Mutating a nanobody against a DUF2147 protein

The surface the nanobody covered was a stretch of beta strands, the neighbouring loops and a short helical segment on its target, a DUF2147 domain-containing protein from Winogradskyella. The structures and outcomes described here were computed rather than measured, so they are plausible but untested predictions.

Target sequence: MINNTIAFFILFTVFFNLPAQDILGQWKTIDDNTGDAKSIVEIYEEDGKIYGKIIAVTNPDVEFRTCNDCSGAHKDQPIVGLVFIEGLTKNGKVYDGGTILNPENGTTYRCRLKLEDDSDTLQVRGYLAFFYRTQYWKRVK

Starting nanobody: DVQLQESGGGLVQAGGSLRLSCAASGSISSFIMMGWWRQAPGKEREFVARILGGVPPLLADSVKGRFTISIDSAENTLALQMNRLKPEDTAVYYCFAVGSRRYWGQGTQVTVSS

Here is the predicted structure of the unmutated complex.
Amino acid sequence: MINNTIAFFILFTVFFNLPAQDILGQWKTIDDNTGDAKSIVEIYEEDGKIYGKIIAVTNPDVEFRTCNDCSGAHKDQPIVGLVFIEGLTKNGKVYDGGTILNPENGTTYRCRLKLEDDSDTLQVRGYLAFFYRTQYWKRVK
Amino acid sequence: DVQLQESGGGLVQAGGSLRLSCAASGSISSFIMMGWWRQAPGKEREFVARILGGVPPLLADSVKGRFTISIDSAENTLALQMNRLKPEDTAVYYCFAVGSRRYWGQGTQVTVSS
Repeated sequence: MINNTIAFFILFTVFFNLPAQDILGQWKTIDDNTGDAKSIVEIYEEDGKIYGKIIAVTNPDVEFRTCNDCSGAHKDQPIVGLVFIEGLTKNGKVYDGGTILNPENGTTYRCRLKLEDDSDTLQVRGYLAFFYRTQYWKRVK
Repeated sequence: DVQLQESGGGLVQAGGSLRLSCAASGSISSFIMMGWWRQAPGKEREFVARILGGVPPLLADSVKGRFTISIDSAENTLALQMNRLKPEDTAVYYCFAVGSRRYWGQGTQVTVSS
């Protein structure tokens, strides 16, 4: 009589339950004025939260620049390698509850990420006081 | 882990040519960006050229028209063709690549005699 293999199904479901977080991977940040990529960012998950790291910059003049206007643990750290998006969690179709740092001026914004319908465009929104600004990043294929 | 190895450096007379190669231990097509930096003795590192997917190559003003950067898929290498070399091109040339992180080669010496 007995049969139960619930544990077997649980193991199999956990394997398929590693959803590709649709925003994970590498993204080109886009200069709104020129349409050219400014940097390459890796968006990754750690401990159930979403982070973003600058892994490259396209302008060689900033290749070795440090975040001199940043505060705390980010102060004077190299811009390449900087973890500048921190602590987001998924909330429906958006990722929020964390921050994005602008290494050019050291300002931290509340951050919202949302994958656009074409799946290769990421809406990136930063909030400060009463205002917000939106950028669109392109997936590195 | 990715390893990059430069080759093709050496001694050349002014006005001559050299071709540098950068071999990667993994597939070179997996990198988002590759390029070259150089450093002369007693000087800061200087950008030379880079390839980034989806855009034209970028070259430093000091080498435009003389240097060409390309990917050789058959050889799995990044190449830097250096023509009309000048003594001020004398430096150690470093390959770099960006994949999961930024990788640097060991460098290859280029010496241009007058």

Numbering runs sequentially along each chain and follows no antibody scheme. At the start, the nanobody's framework residues Trp37, Arg45, Phe47 and Trp104 enclosed target Pro60, Glu63 and Phe64, while its CDR loops reached across the strands and adjacent loops. Each mutant was built from the template, meaning the best nanobody so far, and compared with it.

1. With p.Ile32Leu, p.Leu52Phe, p.Gly99Ala and p.Arg102Leu, the mutant was far inferior by the score, and no reliable pose emerged. In the template, CDR1 Ile32 lay against target Ile40 and Val140, CDR2 Leu52 against target Thr58, and the CDR3 Gly99 backbone hydrogen-bonded to target Gln26. CDR3 Arg102 formed a salt bridge with target Glu63, which leucine cannot do, but four simultaneous changes left the cause open.

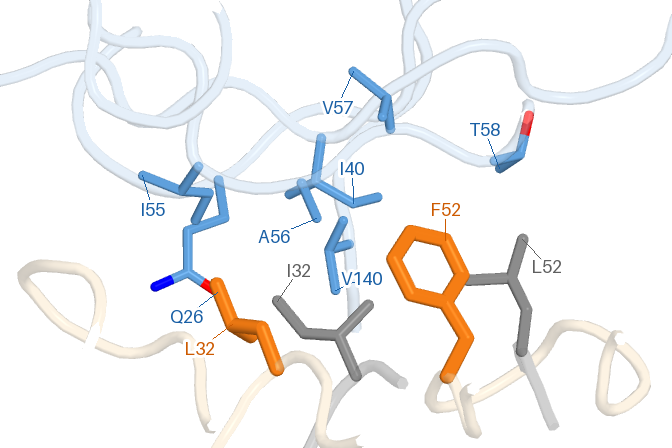
Mutations p.Ile32Leu and p.Leu52Phe near target Ile40, Thr58 and Val140, with old side chains gray, new ones orange and target residues blue. Dashes in these pictures mark polar contacts in a single prediction; a bond that most other predictions lack is treated as absent in the text.

2. Combining p.Ile32Glu, p.Leu52Phe, p.Leu58Phe and p.Arg102Tyr gave a much poorer predicted binder, again without a dependable placement. Glutamate put a charge where isoleucine had met hydrophobic target residues, and tyrosine removed the charge facing target Glu63. In CDR2, larger rings replaced the leucines beside target Thr58 and Pro60.

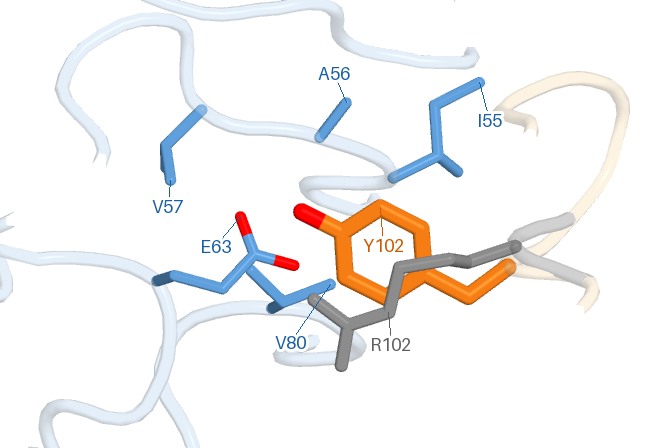
Mutation p.Arg102Tyr, laid onto the template pose, near target Glu63 and Val80.

3. The pair p.Ile32Leu and p.Arg102Asn was predicted to destabilize the complex severely, leaving the pose uncertain. Leucine preserved the hydrophobic character of position 32, whereas asparagine is short and neutral. Loss of the salt bridge to target Glu63 therefore seemed the likelier cause.

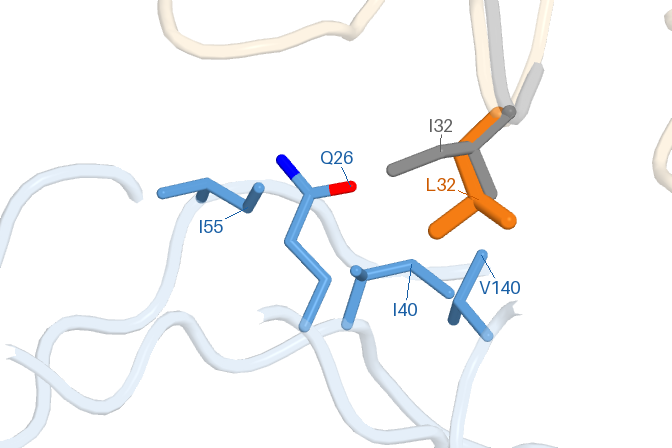
Mutation p.Ile32Leu, laid onto the template pose, near target Gln26, Ile40 and Val140.

4. Together, p.Ile32Leu, p.Arg50Tyr, p.Gly99Ser and p.Ser100Phe left the score about unchanged, and the template stayed. Leu32 kept target Ile40 and Val140 and added Gln26. CDR2 Tyr50 hydrogen-bonded to the backbone of target Thr58, and CDR3 Phe100 rested on target Glu42. Against these gains, position 99 lost its hydrogen bond and Arg102 left target Val80. That leucine was tolerated here strengthened the case against replacing Arg102.

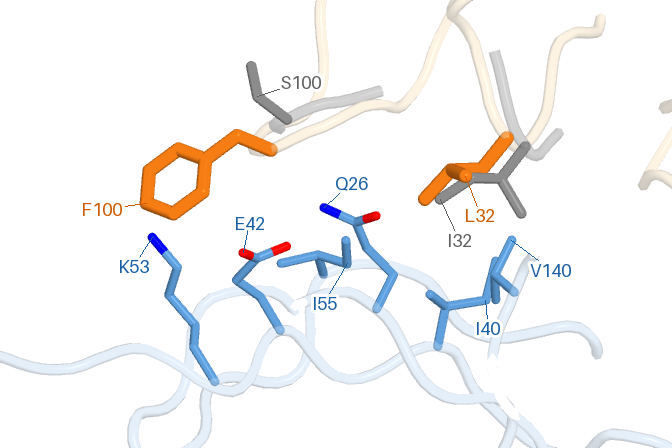
Mutations p.Ile32Leu and p.Ser100Phe near target Gln26, Ile40, Glu42 and Val140.

5. A far poorer predicted binder came from p.Arg50Lys, p.Leu52Tyr, p.Ser100Thr and p.Arg102Phe, and it could not be placed convincingly. The changes at 50 and 100 were conservative and affected only marginal contacts. More suspect were the larger ring beside target Thr58 and, once more, the missing charge opposite target Glu63.

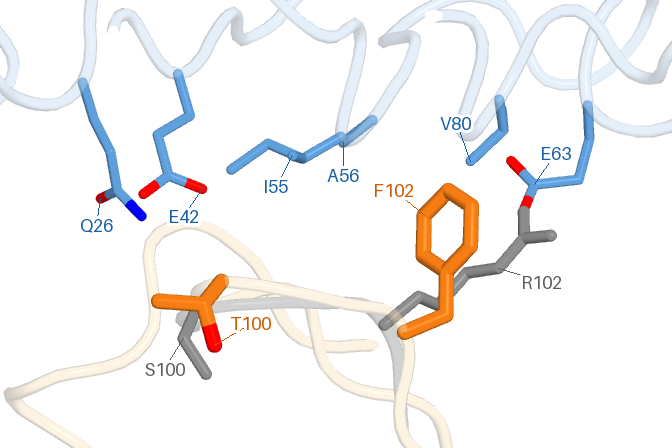
Mutations p.Arg102Phe and p.Ser100Thr, laid onto the template pose, near target Glu42, Glu63 and Val80.

6. The mutant carrying p.Ile32Val and p.Gly99Asn was superior by the score and became the template. Both sites actually lost contacts: Val32 retained only target Val140, and Asn99 merely brushed target Gln26 and Ile55. Elsewhere, Met33 reached target Ala56 as Val98 left it, Leu52 gained target Ile40, and Ser100 hydrogen-bonded to target Glu42. The benefit probably came from this resettling of the loops and could not be assigned to either mutation alone.

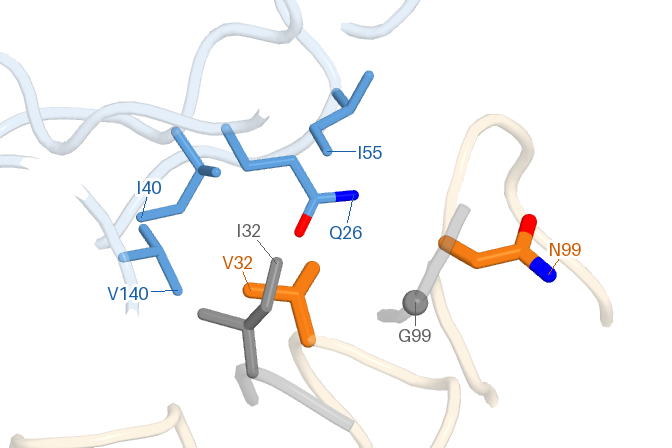
Mutations p.Ile32Val and p.Gly99Asn near target Gln26, Ile40, Ile55 and Val140.

7. Introducing p.Leu52Arg and p.Val98Thr was predicted to destabilize the complex greatly, and the pose became unreliable. Leu52 had covered target Ile40 and Thr58, and CDR3 Val98 had covered target Ile55. Both replacements brought polar groups against hydrophobic side chains, where shedding water would presumably go unrewarded.

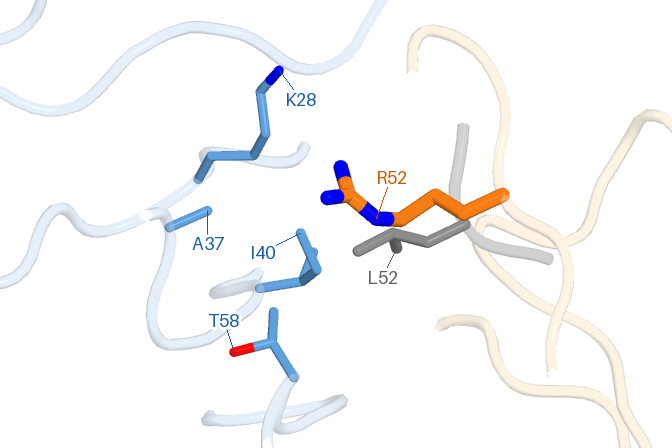
Mutation p.Leu52Arg, laid onto the template pose, near target Lys28, Ile40 and Thr58.

8. Mutations p.Leu58Tyr and p.Arg102Pro made the nanobody markedly inferior by the score, with no trustworthy pose. Tyrosine added bulk and a hydroxyl where leucine had met target Pro60. Proline removed the salt bridge to target Glu63 and restricted the CDR3 backbone, making it the stronger suspect.

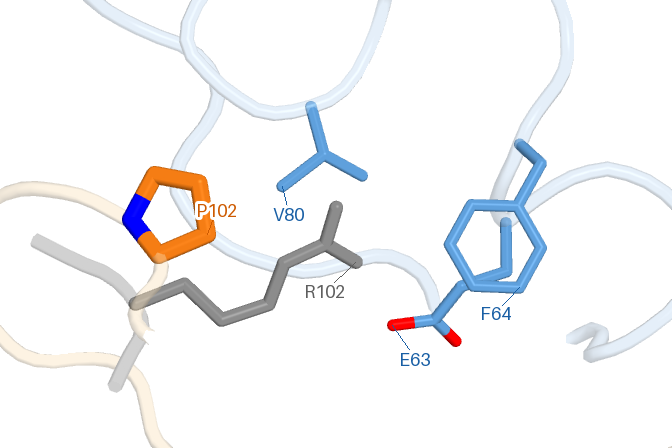
Mutation p.Arg102Pro near target Glu63, Phe64 and Val80.

9. With p.Met33Arg and p.Arg102Lys, the nanobody was a much poorer predicted binder and lacked a settled position. CDR1 Met33 had lain on target Ala56, an unpromising neighbour for a long, charged side chain. Lysine kept the charge at 102 but lacks arginine's reach and forked hydrogen-bonding group. Either change could have been responsible.

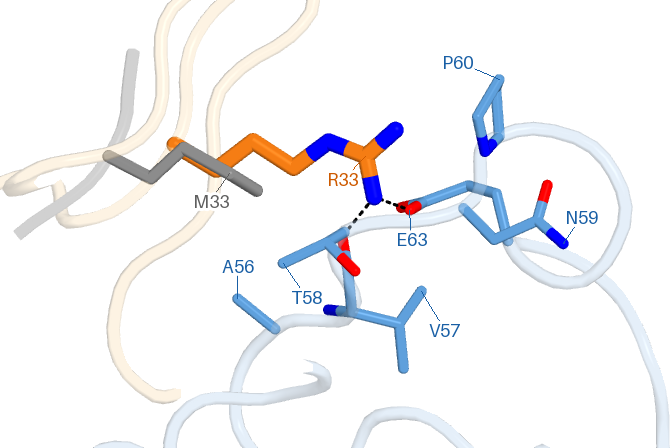
Mutation p.Met33Arg near target Ala56, Thr58 and Glu63.

10. The two tyrosines of p.Val32Tyr and p.Asn99Tyr were predicted to destabilize the complex strongly. Yet Tyr32 hydrogen-bonded to target Gln26 and extended its packing from Val140 to Gln26 and Ile40, and Val98 regained target Ala56. Tyr99 only grazed target Ile55, and Ser100 lost its bond to target Glu42. These contacts did not readily explain so large a drop.

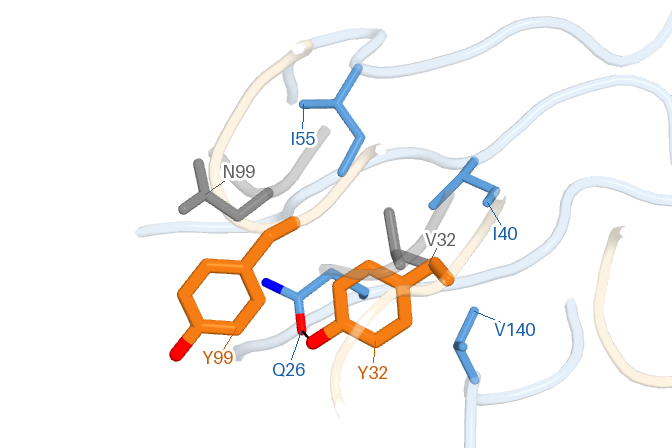
Mutations p.Val32Tyr and p.Asn99Tyr near target Gln26, Ile40, Ile55 and Val140.

11. The set p.Val32Ile, p.Gly53Asn, p.Asn99Arg and p.Arg101Gly proved inferior by the score. Ile32 traded target Val140 for Gln26 and Ile40, and CDR2 Asn53 gained a hydrogen bond to the backbone of target Lys141. Arg99 stayed peripheral, and CDR3 position 101 made no lasting contact before or after. Met33 left target Ala56 and the bond from Ser100 to target Glu42 disappeared, perhaps undoing the earlier resettling.

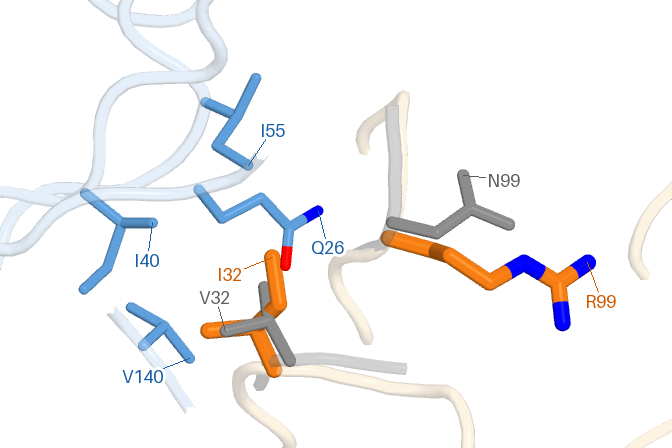
Mutations p.Val32Ile and p.Asn99Arg near target Gln26, Ile40, Ile55 and Val140.

12. Consecutive prolines, p.Val98Pro and p.Asn99Pro, yielded a far poorer predicted binder. Pro99 took over target Ile55 from position 98, suggesting a displaced CDR3. Val32 also reached that isoleucine, and framework Phe96 met target Glu63 and Phe64. However, Arg102 lost its salt bridge, Ser100 its bond to target Glu42, and Arg45 its contact with target Phe64. The new packing apparently could not compensate.

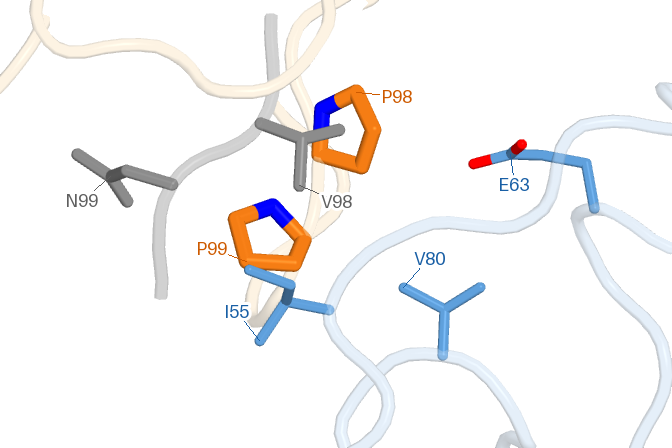
Mutations p.Val98Pro and p.Asn99Pro, with the template laid onto the new pose, near target Ile55, Glu63 and Val80.

13. Trimming side chains with p.Met33Gly and p.Ser100Ala left the mutant far inferior by the score. Gly33 no longer reached target Ala56. Ala100 kept the backbone hydrogen bond to target Lys53 but had no hydroxyl for Glu42. Arg45 also left target Phe64, while Arg50 met target Thr58 and the Gly54 backbone bonded to target Lys28. The lost hydroxyl or a looser CDR1 may have outweighed those gains.

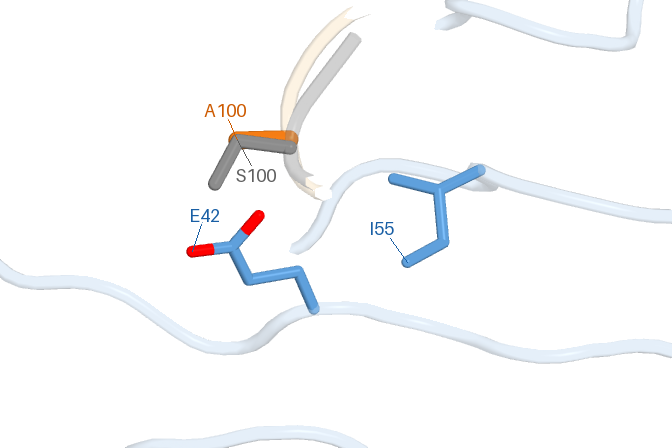
Mutation p.Ser100Ala near target Glu42 and Ile55.

14. Pairing p.Met33Arg with p.Met34Leu was predicted to destabilize the complex drastically, and no credible pose remained. Met34 had no regular target contact, though replacing it could have altered CDR1 internally. Since Arg102 was intact this time, the result suggested that arginine was unwelcome at 33, beside target Ala56.

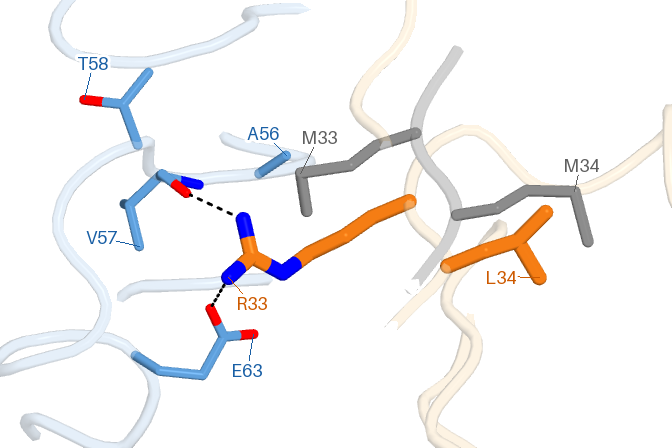
Mutations p.Met33Arg and p.Met34Leu near target Ala56, Thr58 and Glu63.

15. The mutant with p.Asn99Arg and p.Arg101Asn was a better predicted binder and replaced the template. Arg99 still only skimmed the target, but Asn101 hydrogen-bonded to target Lys53, where arginine had made no stable contact. A neutral amide can accept a bond from lysine, whereas arginine would repel it. Arg102 also gained a bond to the backbone of target Glu63. As Arg99 had appeared in the inferior mutant 11, Asn101 was the likelier contributor, though it was never tested alone.

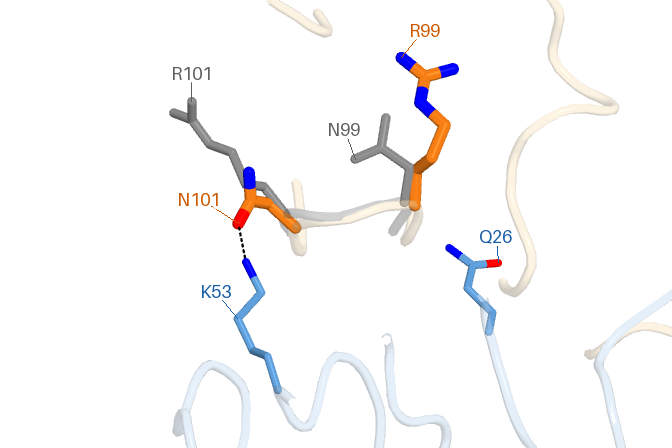
Mutations p.Asn99Arg and p.Arg101Asn near target Gln26 and Lys53.

16. Adding p.Met33Val, p.Gly53Leu, p.Val55Asp and p.Leu58Phe was predicted to stabilize the complex, and all four were kept. In CDR2, Leu53 packed against target Val140 and Lys141 and bonded through its backbone to Lys28, which glycine had only grazed. Asp55 formed a salt bridge with that lysine, where valine had made no sustained contact. Arg50 engaged target Thr58, while Arg102 lost some packing on target Glu63. Val33 and Phe58 touched the target more lightly than their predecessors, so the new CDR2 contacts probably drove the gain.

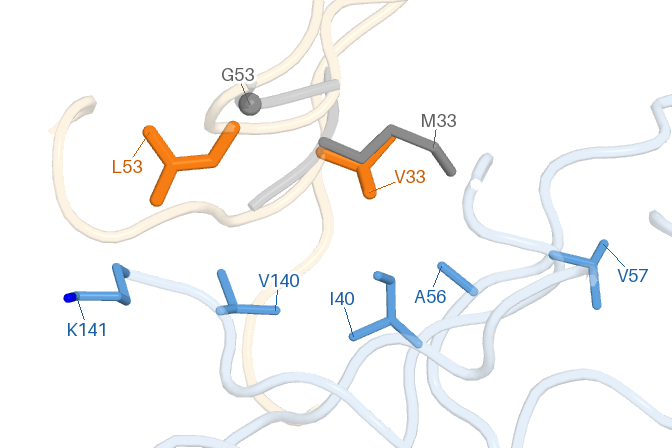
Mutations p.Gly53Leu and p.Met33Val near target Ile40, Ala56, Val140 and Lys141.

Mutant 16 was the best overall, far superior to the start by the score and with a confidently modelled interface. It carried p.Ile32Val, p.Met33Val, p.Gly53Leu, p.Val55Asp, p.Leu58Phe, p.Gly99Arg and p.Arg101Asn.

Final nanobody: DVQLQESGGGLVQAGGSLRLSCAASGSISSFVVMGWWRQAPGKEREFVARILLGDPPFLADSVKGRFTISIDSAENTLALQMNRLKPEDTAVYYCFAVRSNRYWGQGTQVTVSS

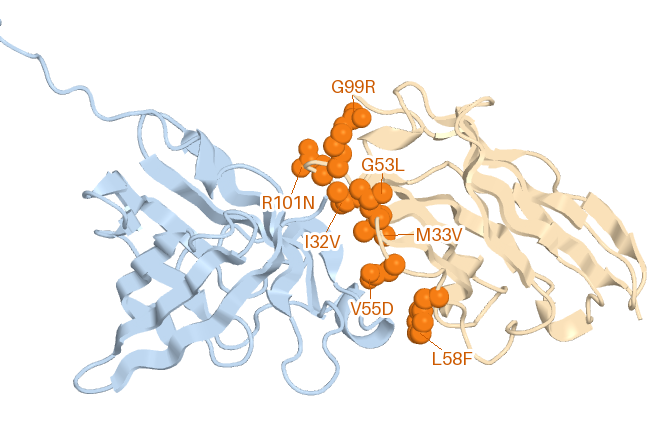
The final complex, with the target pale blue, the nanobody pale orange and side chains that differ from the start as orange spheres.

For this target, the predictions favored aliphatic side chains over the hydrophobic surface: nanobody Val32, Leu52, Leu53 and Val98 against target Ile40, Ile55, Ala56 and Val140. Framework Trp37, Arg45, Phe47 and Trp104, never mutated, covered target Pro60 and Phe64. Around this packing, the predictions favored matched polar partners: Arg102 for target Glu63, Ser100 for target Glu42, Asn101 for target Lys53, Asp55 for target Lys28, and Arg50 for the backbone of target Thr58.

Above all, they favored keeping Arg102, since every mutant that replaced it lost a reliable pose, although always alongside other mutations. With the same caveat, they argued against glutamate or tyrosine at 32, arginine or glycine at 33, aromatic or charged residues at 52, threonine at 98, prolines in CDR3, and losing the Ser100 hydrogen bond once it had formed.